Our target was a putative minor capsid protein from Lacticaseibacillus, or possibly one domain of it: MSVIQPDRAWLNDTVTVERFLGEGDYNKPTYDKAITLAPVRVDLTKDFSGVGANRTIVANATVFLFAAYTAGYPDAIDDSWLQARLTFNDHQYKVVDWSSHEEPDSSAPFSIELKVI

Our starting binder was this antibody Fv: VH: EVQLVESGGDLVKPGGSLKLSCAASGFTFSEYWMSWVRQTPDKRLEWVATIRRNGRYKYYPDTVKGRFTISRDNAKNTLYLQMSSLKSEDTAMYYCTRSLLDEYNWPNGMDYWGQGTSVTVSS VL: NIMMTQSPSSLAVSAGEKVTMNCKSSQSLYHILYQKDALAWYQQKPGQSPKLLIYWASTRYSGVPDRFTGSGSGTDFTLTISSVQTEDLAVYYCHQYLSNLDWTFGGGTKLEIK

Predicted structure:
Amino acid sequence: MSVIQPDRAWLNDTVTVERFLGEGDYNKPTYDKAITLAPVRVDLTKDFSGVGANRTIVANATVFLFAAYTAGYPDAIDDSWLQARLTFNDHQYKVVDWSSHEEPDSSAPFSIELKVI
Amino acid sequence: EVQLVESGGDLVKPGGSLKLSCAASGFTFSEYWMSWVRQTPDKRLEWVATIRRNGRYKYYPDTVKGRFTISRDNAKNTLYLQMSSLKSEDTAMYYCTRSLLDEYNWPNGMDYWGQGTSVTVSS
Amino acid sequence: NIMMTQSPSSLAVSAGEKVTMNCKSSQSLYHILYQKDALAWYQQKPGQSPKLLIYWASTRYSGVPDRFTGSGSGTDFTLTISSVQTEDLAVYYCHQYLSNLDWTFGGGTKLEIK
């Protein structure tokens, strides 16, 4: 599984992310200050788990960040990003999963995938 | 006052190795991206390497990729450049630089440069 | 790689004169998050290290005198010194930093004061 550095032209999207801080007064969800991430790639292809009739939707879209290109790229990603509110083209999504990639034996930057619903 | 002091420059033969150091003071070193930039004898500036503040992300041009390794020790406020397979084209003054950062953790140019350390690669 | 070309390679002017020097990139330097061009200008006086003057094409770095102005967009950029002073004797470099995989400098413009 090698990660290939994409052409910069593949990243033409902007998103904002607000990390979930928990429920505040009156059980209202609270969020951290919004962070703009650009350029990114938003792939609106739905992601599924399972096979055939037993498959379920695990994400409505995937957002790709690339450390070399994306301003706002975090120093670290972890489970504190789960339940974050992500906004793309005035539509709000919730981060339900994340993964990060590092190219072996390379100075190339790595990427983050955010799966959102 | 921000200070960047490079050391370790020397005369080396082609194919040799050398490790440069940069001692940083006057700022919170662990919060900044750091870079190496070299100035060749014809006065051209060439970017050599950049390292993000946590030391995990490193960037190199193709001219040095695979031969040079940037690293940092945030506990010692020190930036390093390990050079190997040196060529005559690597002859230059090597500067340690600090990136000007903003709220998006993105470099906006290099606002502090050390005085440089000289590397000569010659038979 | 984004190539950076500076012109002229050198010039000489009298103190008090206006100076314009140019930097051209082989590709657009526009960054969609900042809505600005990822272009910096540096001054290197004789025997000294480079110093940052301008970033994002037109933003003056702290402490840089008002006589230094950066302008331009896309692929064509200009550094202007409105009234040159004797301490402005230096080589001036432009630098593009659009992505972290490719930082390139122009070849420099040497400014001399008569």

The site centered on the target's loop from Ala67 to Asp75. Around it lay Gln5 and Arg8, the stretches Asn12 to Thr14 and Thr36 to Pro39, and the region from Glu102 to Phe110. Antibody residues are labeled heavy-chain or light-chain and numbered sequentially along each chain; unlabeled residues are the target's.

Every structure here was modeled, so every effect on binding is a prediction, not a measurement. Each variant was built on the baseline, the best design so far, and compared with it.

## Variant 1

We began with isoleucine in place of heavy-chain Tyr59, histidine in place of heavy-chain Asn105, and methionine in place of light-chain Leu33. The tyrosine had rested on Ala68, the asparagine had hydrogen-bonded to Asp75, and the leucine had covered Thr36, Leu37, Ala38 and Ala71.

Computed binding went down. Methionine kept the leucine's partners, but neither new heavy-chain residue held a steady contact, so the cost probably lay there.

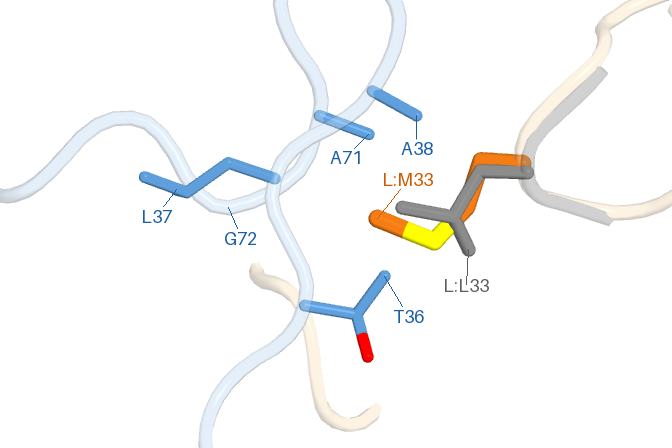
Methionine in place of light-chain Leu33 near Thr36, Leu37, Ala38 and Ala71, with the old side chain gray, the new one orange and the target blue. Only one of the repeated predictions is pictured each time, with dashes for its possible hydrogen bonds; the description keeps to bonds found in a majority of the models.

## Variant 2

Next came glutamate in place of heavy-chain Tyr59, glutamine in place of heavy-chain Tyr104, and phenylalanine in place of light-chain Tyr34. These tyrosines had, respectively, touched Ala68, lain against Thr36 and Ala71 while bonding backbone to backbone with Gly72, and grazed Ala71.

The variant underperformed badly in silico. Phenylalanine settled onto Ala71, but glutamate found no partner and glutamine only brushed Thr36 and Gly72. Hydrogen bonds to Asp75 and Arg8 also disappeared, suggesting that the interface had loosened more widely.

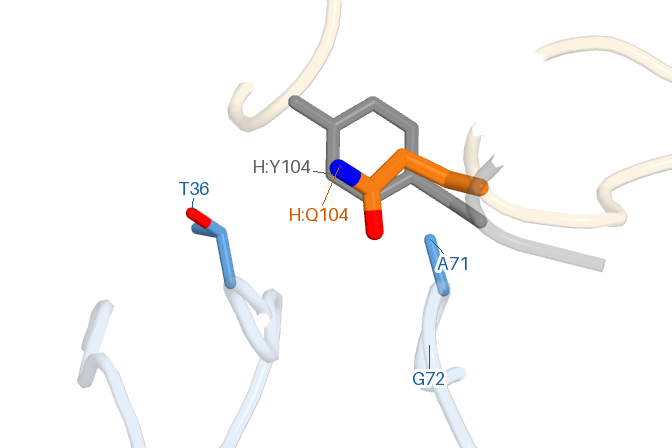
Glutamine in place of heavy-chain Tyr104, beside Thr36, Ala71 and Gly72.

## Variant 3

Here we had tyrosine in place of heavy-chain Arg53, which had formed a salt bridge with Asp75, and proline in place of light-chain Leu33, which had covered the patch around Ala38.

The calculation strongly disfavored the pair and gave no reliable bound structure. Tyrosine lacks arginine's charge, and proline is short and constrains the backbone, so either could have been responsible.

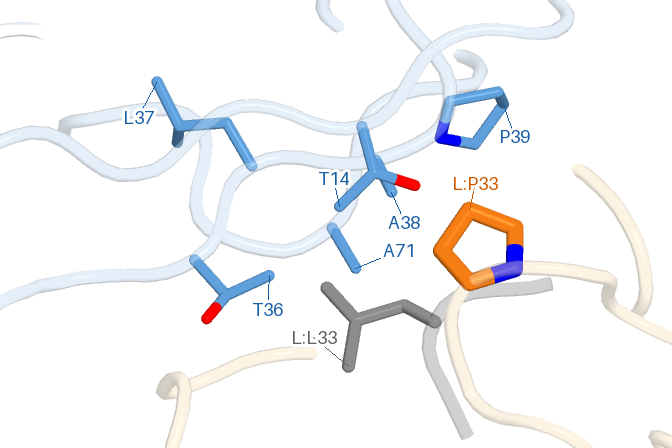
Proline in place of light-chain Leu33, overlaid on the baseline pose near Thr36 to Pro39 and Ala71.

## Variant 4

Now consider histidine in place of heavy-chain Tyr59 and glycine in place of light-chain Ser99, residues that had leaned on Ala68 and Tyr69, respectively.

Computed binding fell sharply. Histidine only skimmed Ala67 and Phe110, glycine barely reached Ala68, and hydrogen bonds to Asp75 and Arg8 were lost. Removing support from neighboring target residues may have unsettled the grip on the central loop.

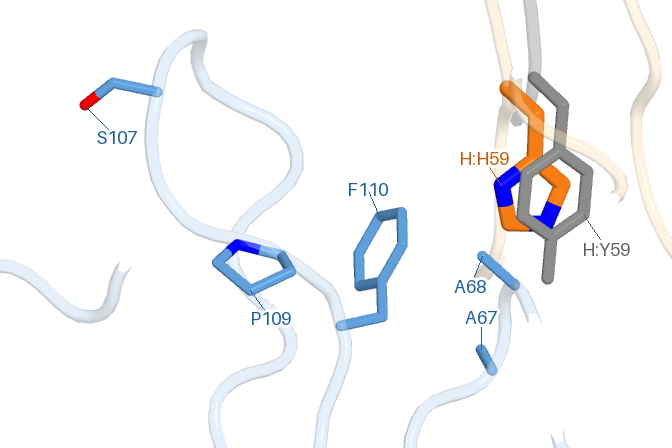
Histidine in place of heavy-chain Tyr59, with Ala67, Ala68, Pro109 and Phe110.

## Variant 5

This variant carried arginine in place of heavy-chain Tyr104 and isoleucine in place of light-chain Asn100. The tyrosine had made the backbone bond to Gly72; the asparagine had nestled against Ala68 with a backbone bond of its own.

It was heavily disfavored by the calculation, and its placement was uncertain. Backbone bonds can survive a mutation, but a long charged or branched side chain may have disturbed the close approach they require.

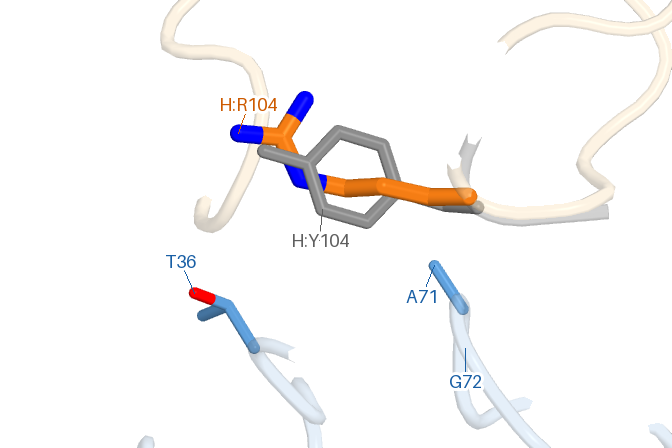
Arginine in place of heavy-chain Tyr104, near Thr36, Ala71 and Gly72.

## Variant 6

Then came glycine in place of heavy-chain Tyr57 and isoleucine in place of light-chain Leu101. The tyrosine had spanned Ala67, Tyr73 and Phe110, and the leucine had touched Gln5, Ala68 and Tyr69.

This variant outperformed the baseline in silico and replaced it, carrying both mutations forward. Isoleucine kept Gln5 and Tyr69, glycine merely grazed Pro109, and heavy-chain Tyr59 left Ala68. Those contacts did not explain the gain, and neither mutation could be credited alone.

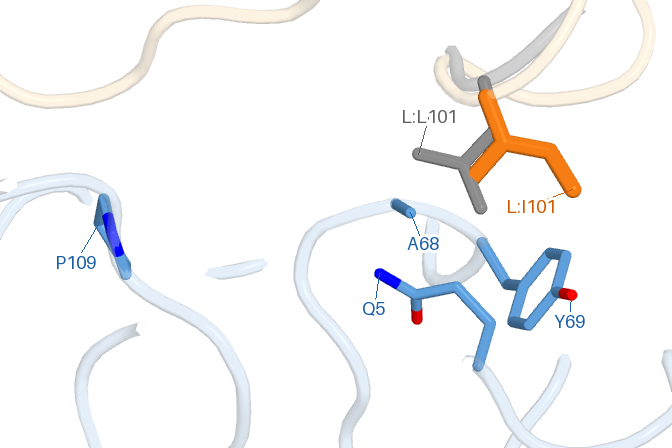
Isoleucine in place of light-chain Leu101, with Gln5, Ala68 and Tyr69.

## Variant 7

On that baseline we had valine in place of heavy-chain Arg56, the salt-bridge partner of Glu102, and phenylalanine in place of heavy-chain Gly57, which had hardly touched the target.

Computed binding stayed about level, so the baseline stood. Valine met Pro109, and phenylalanine spread over Ala67, Tyr73, Asp75 and Pro109. The added packing may have offset the lost salt bridge, or neither mattered much.

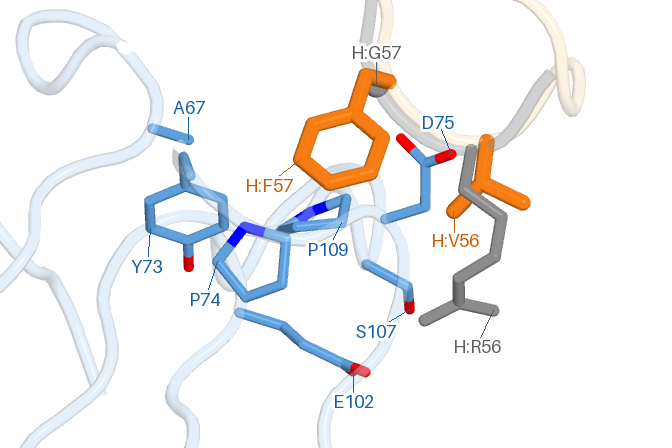
Valine and phenylalanine in place of heavy-chain Arg56 and Gly57, near Ala67, Tyr73, Asp75, Glu102 and Pro109.

## Variant 8

The next mutations were tryptophan in place of heavy-chain Tyr104, alanine in place of light-chain Ile32, and arginine in place of light-chain Tyr34. The heavy-chain tyrosine now offered only its backbone bond to Gly72. The isoleucine had contacted Asn12, Ala38 and Pro39, and the light-chain tyrosine had brushed Ala71.

The combination underperformed by a wide margin in silico, with no dependable pose. Plausibly, alanine gave up nonpolar packing while the larger or charged residues fitted poorly near Ala71.

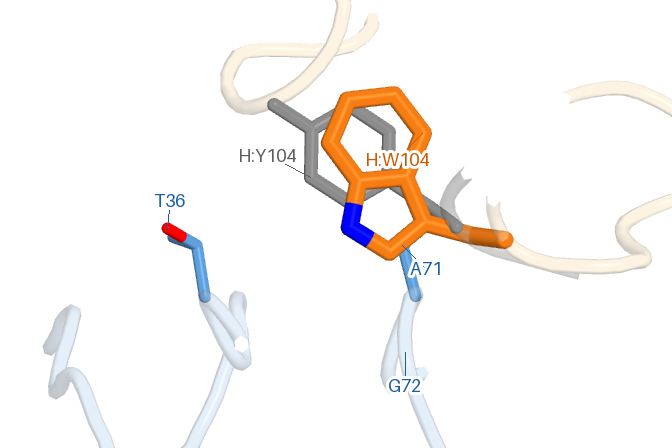
Tryptophan in place of heavy-chain Tyr104, beside Thr36, Ala71 and Gly72.

## Variant 9

Take next asparagine in place of heavy-chain Tyr104, leucine in place of light-chain Ile32, and glutamate in place of light-chain Gln35. The tyrosine had bonded to Gly72, the isoleucine had sat against Asn12, Ala38 and Pro39, and the glutamine had lacked a steady partner.

Computed binding went up, and all three mutations entered the baseline. Asparagine preserved the backbone bond, so that bond needed no aromatic ring. Leucine kept the isoleucine's contacts and added Asp13, while glutamate made no lasting contact. Leucine's reach may have helped, though no variant isolated it.

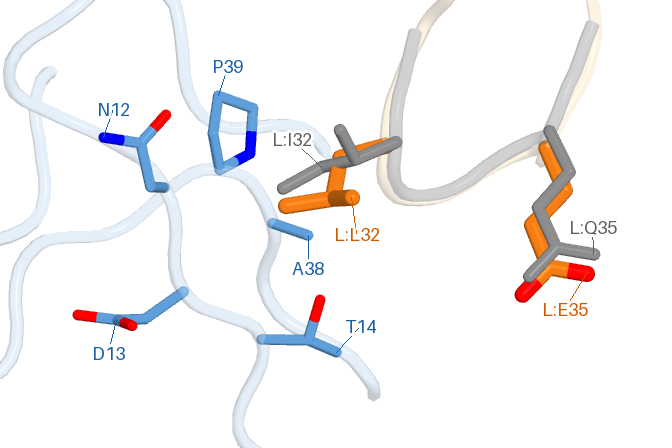
Leucine and glutamate in place of light-chain Ile32 and Gln35, with Asn12, Asp13, Ala38 and Pro39.

## Variant 10

In the light chain's third binding loop came glutamine in place of Leu98, tyrosine in place of Asn100, and glutamine in place of Ile101. The leucine had lain along Arg8, the asparagine had bonded to the backbones of Ala67 and Ala68, and the isoleucine had contacted Gln5, Ala68 and Tyr69.

The calculation strongly disfavored this set and could not place it with confidence. Making two nonpolar contacts polar while inserting a ring against the target's backbone probably spoiled the fit.

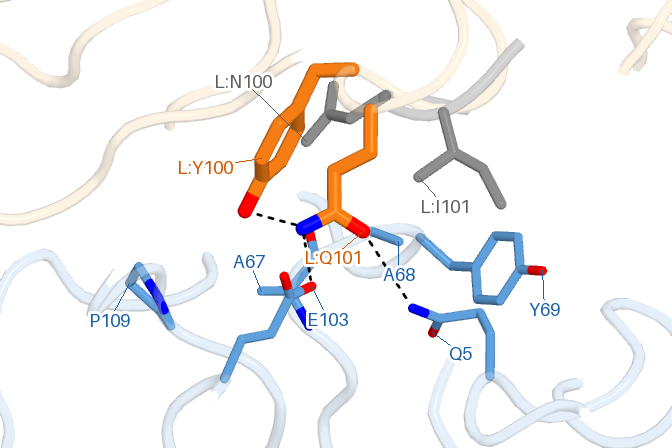
Tyrosine and glutamine in place of light-chain Asn100 and Ile101, near Gln5 and Ala67 to Tyr69.

## Variant 11

Here were glycine in place of heavy-chain Asn105, tyrosine in place of heavy-chain Trp106, and leucine in place of light-chain Ile101. The asparagine had hydrogen-bonded to Asp75 and the Tyr73 backbone, the tryptophan had covered Tyr69, Thr70 and Ala71, and the isoleucine had sat by Gln5, Ala68 and Tyr69.

Computed binding dropped steeply, and no trustworthy pose emerged. The starting design had accommodated that leucine, so suspicion fell on the missing amide and the smaller ring.

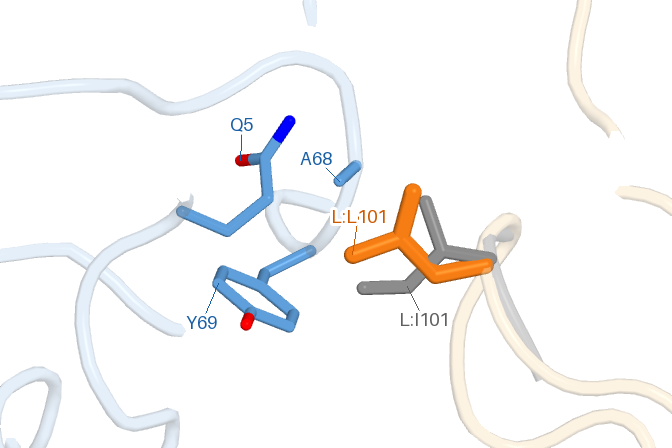
Leucine in place of light-chain Ile101, with Gln5, Ala68 and Tyr69.

## Variant 12

We moved to tryptophan in place of heavy-chain Gly57, methionine in place of heavy-chain Trp106, and leucine in place of light-chain His31. The glycine had skimmed Ala108 and Pro109, the tryptophan had covered Tyr69 to Ala71, and the histidine had lightly touched Ala38, Pro39, Tyr69 and Ala71.

In silico, this underperformed severely, leaving the bound arrangement unresolved. Flexible methionine may have been a poor substitute for a broad, flat ring, though the other mutations could have contributed.

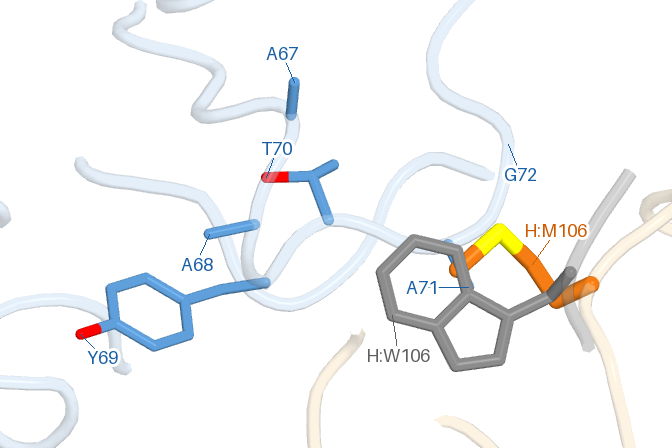
Methionine in place of heavy-chain Trp106, overlaid on the baseline pose beside Ala67 to Gly72.

## Variant 13

This pair was serine in place of light-chain Asn100, which had bonded to Ala67 and Ala68, and lysine in place of light-chain Ile101, which had touched Gln5, Ala68 and Tyr69.

The calculation disfavored it. Serine bonded to the Ala68 backbone but lost Ala67, and lysine kept the isoleucine's partners. Serine was perhaps too short, or lysine's charge unwelcome on this uncharged patch.

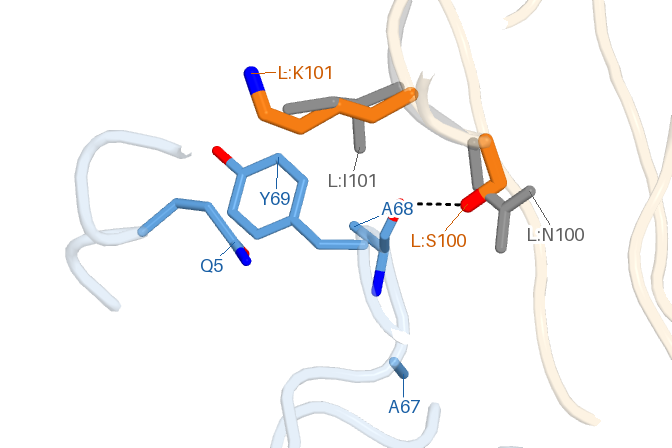
Serine and lysine in place of light-chain Asn100 and Ile101, near Gln5 and Ala67 to Tyr69.

## Variant 14

Next we had phenylalanine in place of both heavy-chain Trp106, the cover for Tyr69 to Ala71, and light-chain Asn100, the hydrogen-bond partner of Ala67 and Ala68.

A large fall in computed binding followed. The heavy-chain ring reached only Ala71, and the light-chain ring lay against Ala67 and Ala68 without hydrogen bonds. Nonpolar contact apparently could not replace tryptophan's breadth and asparagine's bonding together.

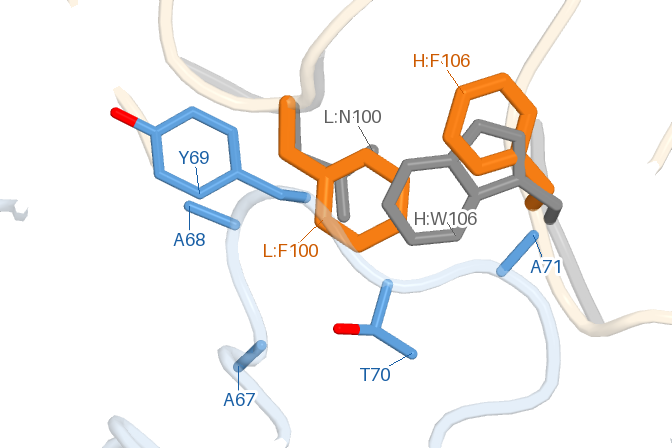
Phenylalanine in place of heavy-chain Trp106 and light-chain Asn100, along Ala67 to Ala71.

## Variant 15

Now take tyrosine in place of heavy-chain Asn54, which had scarcely touched Asp75, and glutamate in place of light-chain Leu98, which had rested on Arg8.

The variant underperformed in silico. Yet tyrosine packed against Asp75, glutamate formed a salt bridge with Arg8, and heavy-chain Arg52 gained one with Asp75. The contacts left the loss unexplained, although charged groups do pay a price for shedding water.

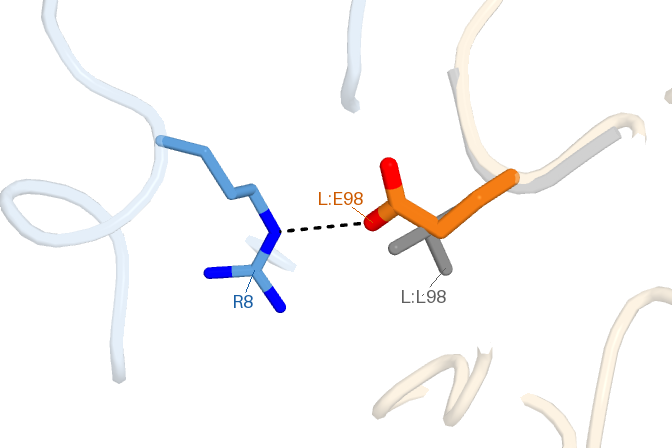
Glutamate in place of light-chain Leu98, beside Arg8.

## Variant 16

These mutations were valine in place of light-chain His31 and threonine in place of light-chain Leu33. The histidine had grazed Ala38, Pro39, Tyr69 and Ala71; the leucine had covered Thr36 to Ala38 and Ala71.

Computed binding went down substantially. Valine only brushed Arg8, and threonine kept just Ala38. Light-chain Leu32 also lost Asp13 and Ala38, and heavy-chain Asn105 lost its bond to Asp75. The shorter side chains probably left the patch underfilled.

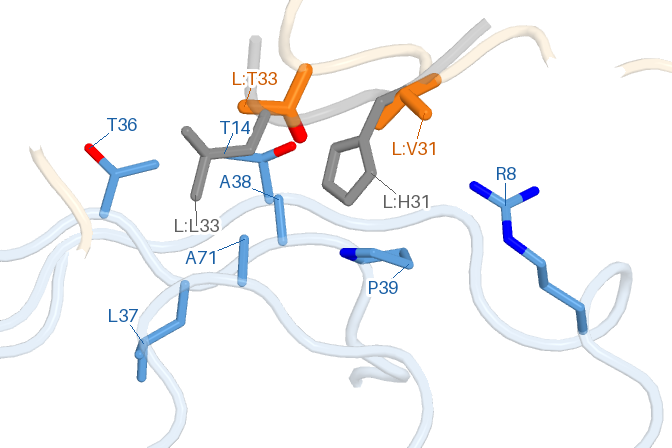
Valine and threonine in place of light-chain His31 and Leu33, with Arg8, Thr36 to Pro39 and Ala71.

## Variant 17

Here we had arginine in place of light-chain Ser99, which had touched Tyr69, and lysine in place of light-chain Ile101, which had contacted Gln5, Ala68 and Tyr69.

The calculation strongly disfavored the result and settled on no convincing pose. The same lysine had allowed a pose in variant 13, so arginine's bulk, or the combined positive charge near Arg8, was the likelier problem.

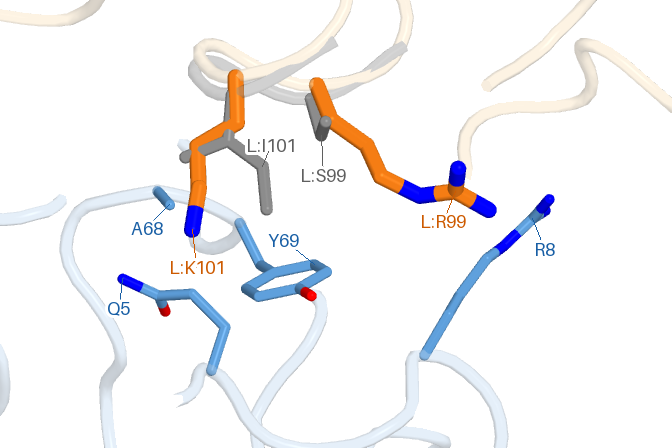
Arginine and lysine in place of light-chain Ser99 and Ile101, near Gln5, Arg8, Ala68 and Tyr69.

## What this target wanted

The best design was variant 9, which outperformed the start in silico and had a confidently modeled interface. It carried heavy-chain Gly57 and Asn104 and light-chain Leu32, Glu35 and Ile101: VH: EVQLVESGGDLVKPGGSLKLSCAASGFTFSEYWMSWVRQTPDKRLEWVATIRRNGRGKYYPDTVKGRFTISRDNAKNTLYLQMSSLKSEDTAMYYCTRSLLDENNWPNGMDYWGQGTSVTVSS VL: NIMMTQSPSSLAVSAGEKVTMNCKSSQSLYHLLYEKDALAWYQQKPGQSPKLLIYWASTRYSGVPDRFTGSGSGTDFTLTISSVQTEDLAVYYCHQYLSNIDWTFGGGTKLEIK

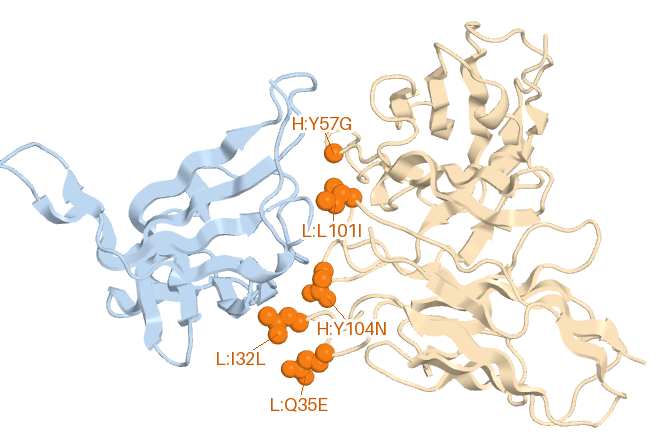
The final complex, with the target pale blue, the binder pale orange and side chains that differ from the start as orange spheres.

Because mutations always came in groups, our lessons about single positions remained inferences. The predictions favored a close grip on the central loop: a broad heavy-chain Trp106 over Tyr69 to Ala71, and compact amides at light-chain Asn100 for Ala67 and Ala68 and at heavy-chain Asn105 for Tyr73 and Asp75. Heavy-chain Asn104 supplied the backbone bond to Gly72, and heavy-chain Arg53 a positive charge for Asp75.

Around that core, the predictions favored aliphatic light-chain residues: Leu32 and Leu33 around Ala38, Leu98 against Arg8, and Ile101 against Gln5 and Tyr69, with small Ser99 alongside. Heavy-chain positions 56 and 57 seemed more forgiving.

They disfavored variants that shrank heavy-chain Trp106 or light-chain Leu33, replaced either of the original central asparagines, or put charge into light-chain positions 98, 99 or 101. Extra contacts alone, even salt bridges, did not guarantee better computed binding.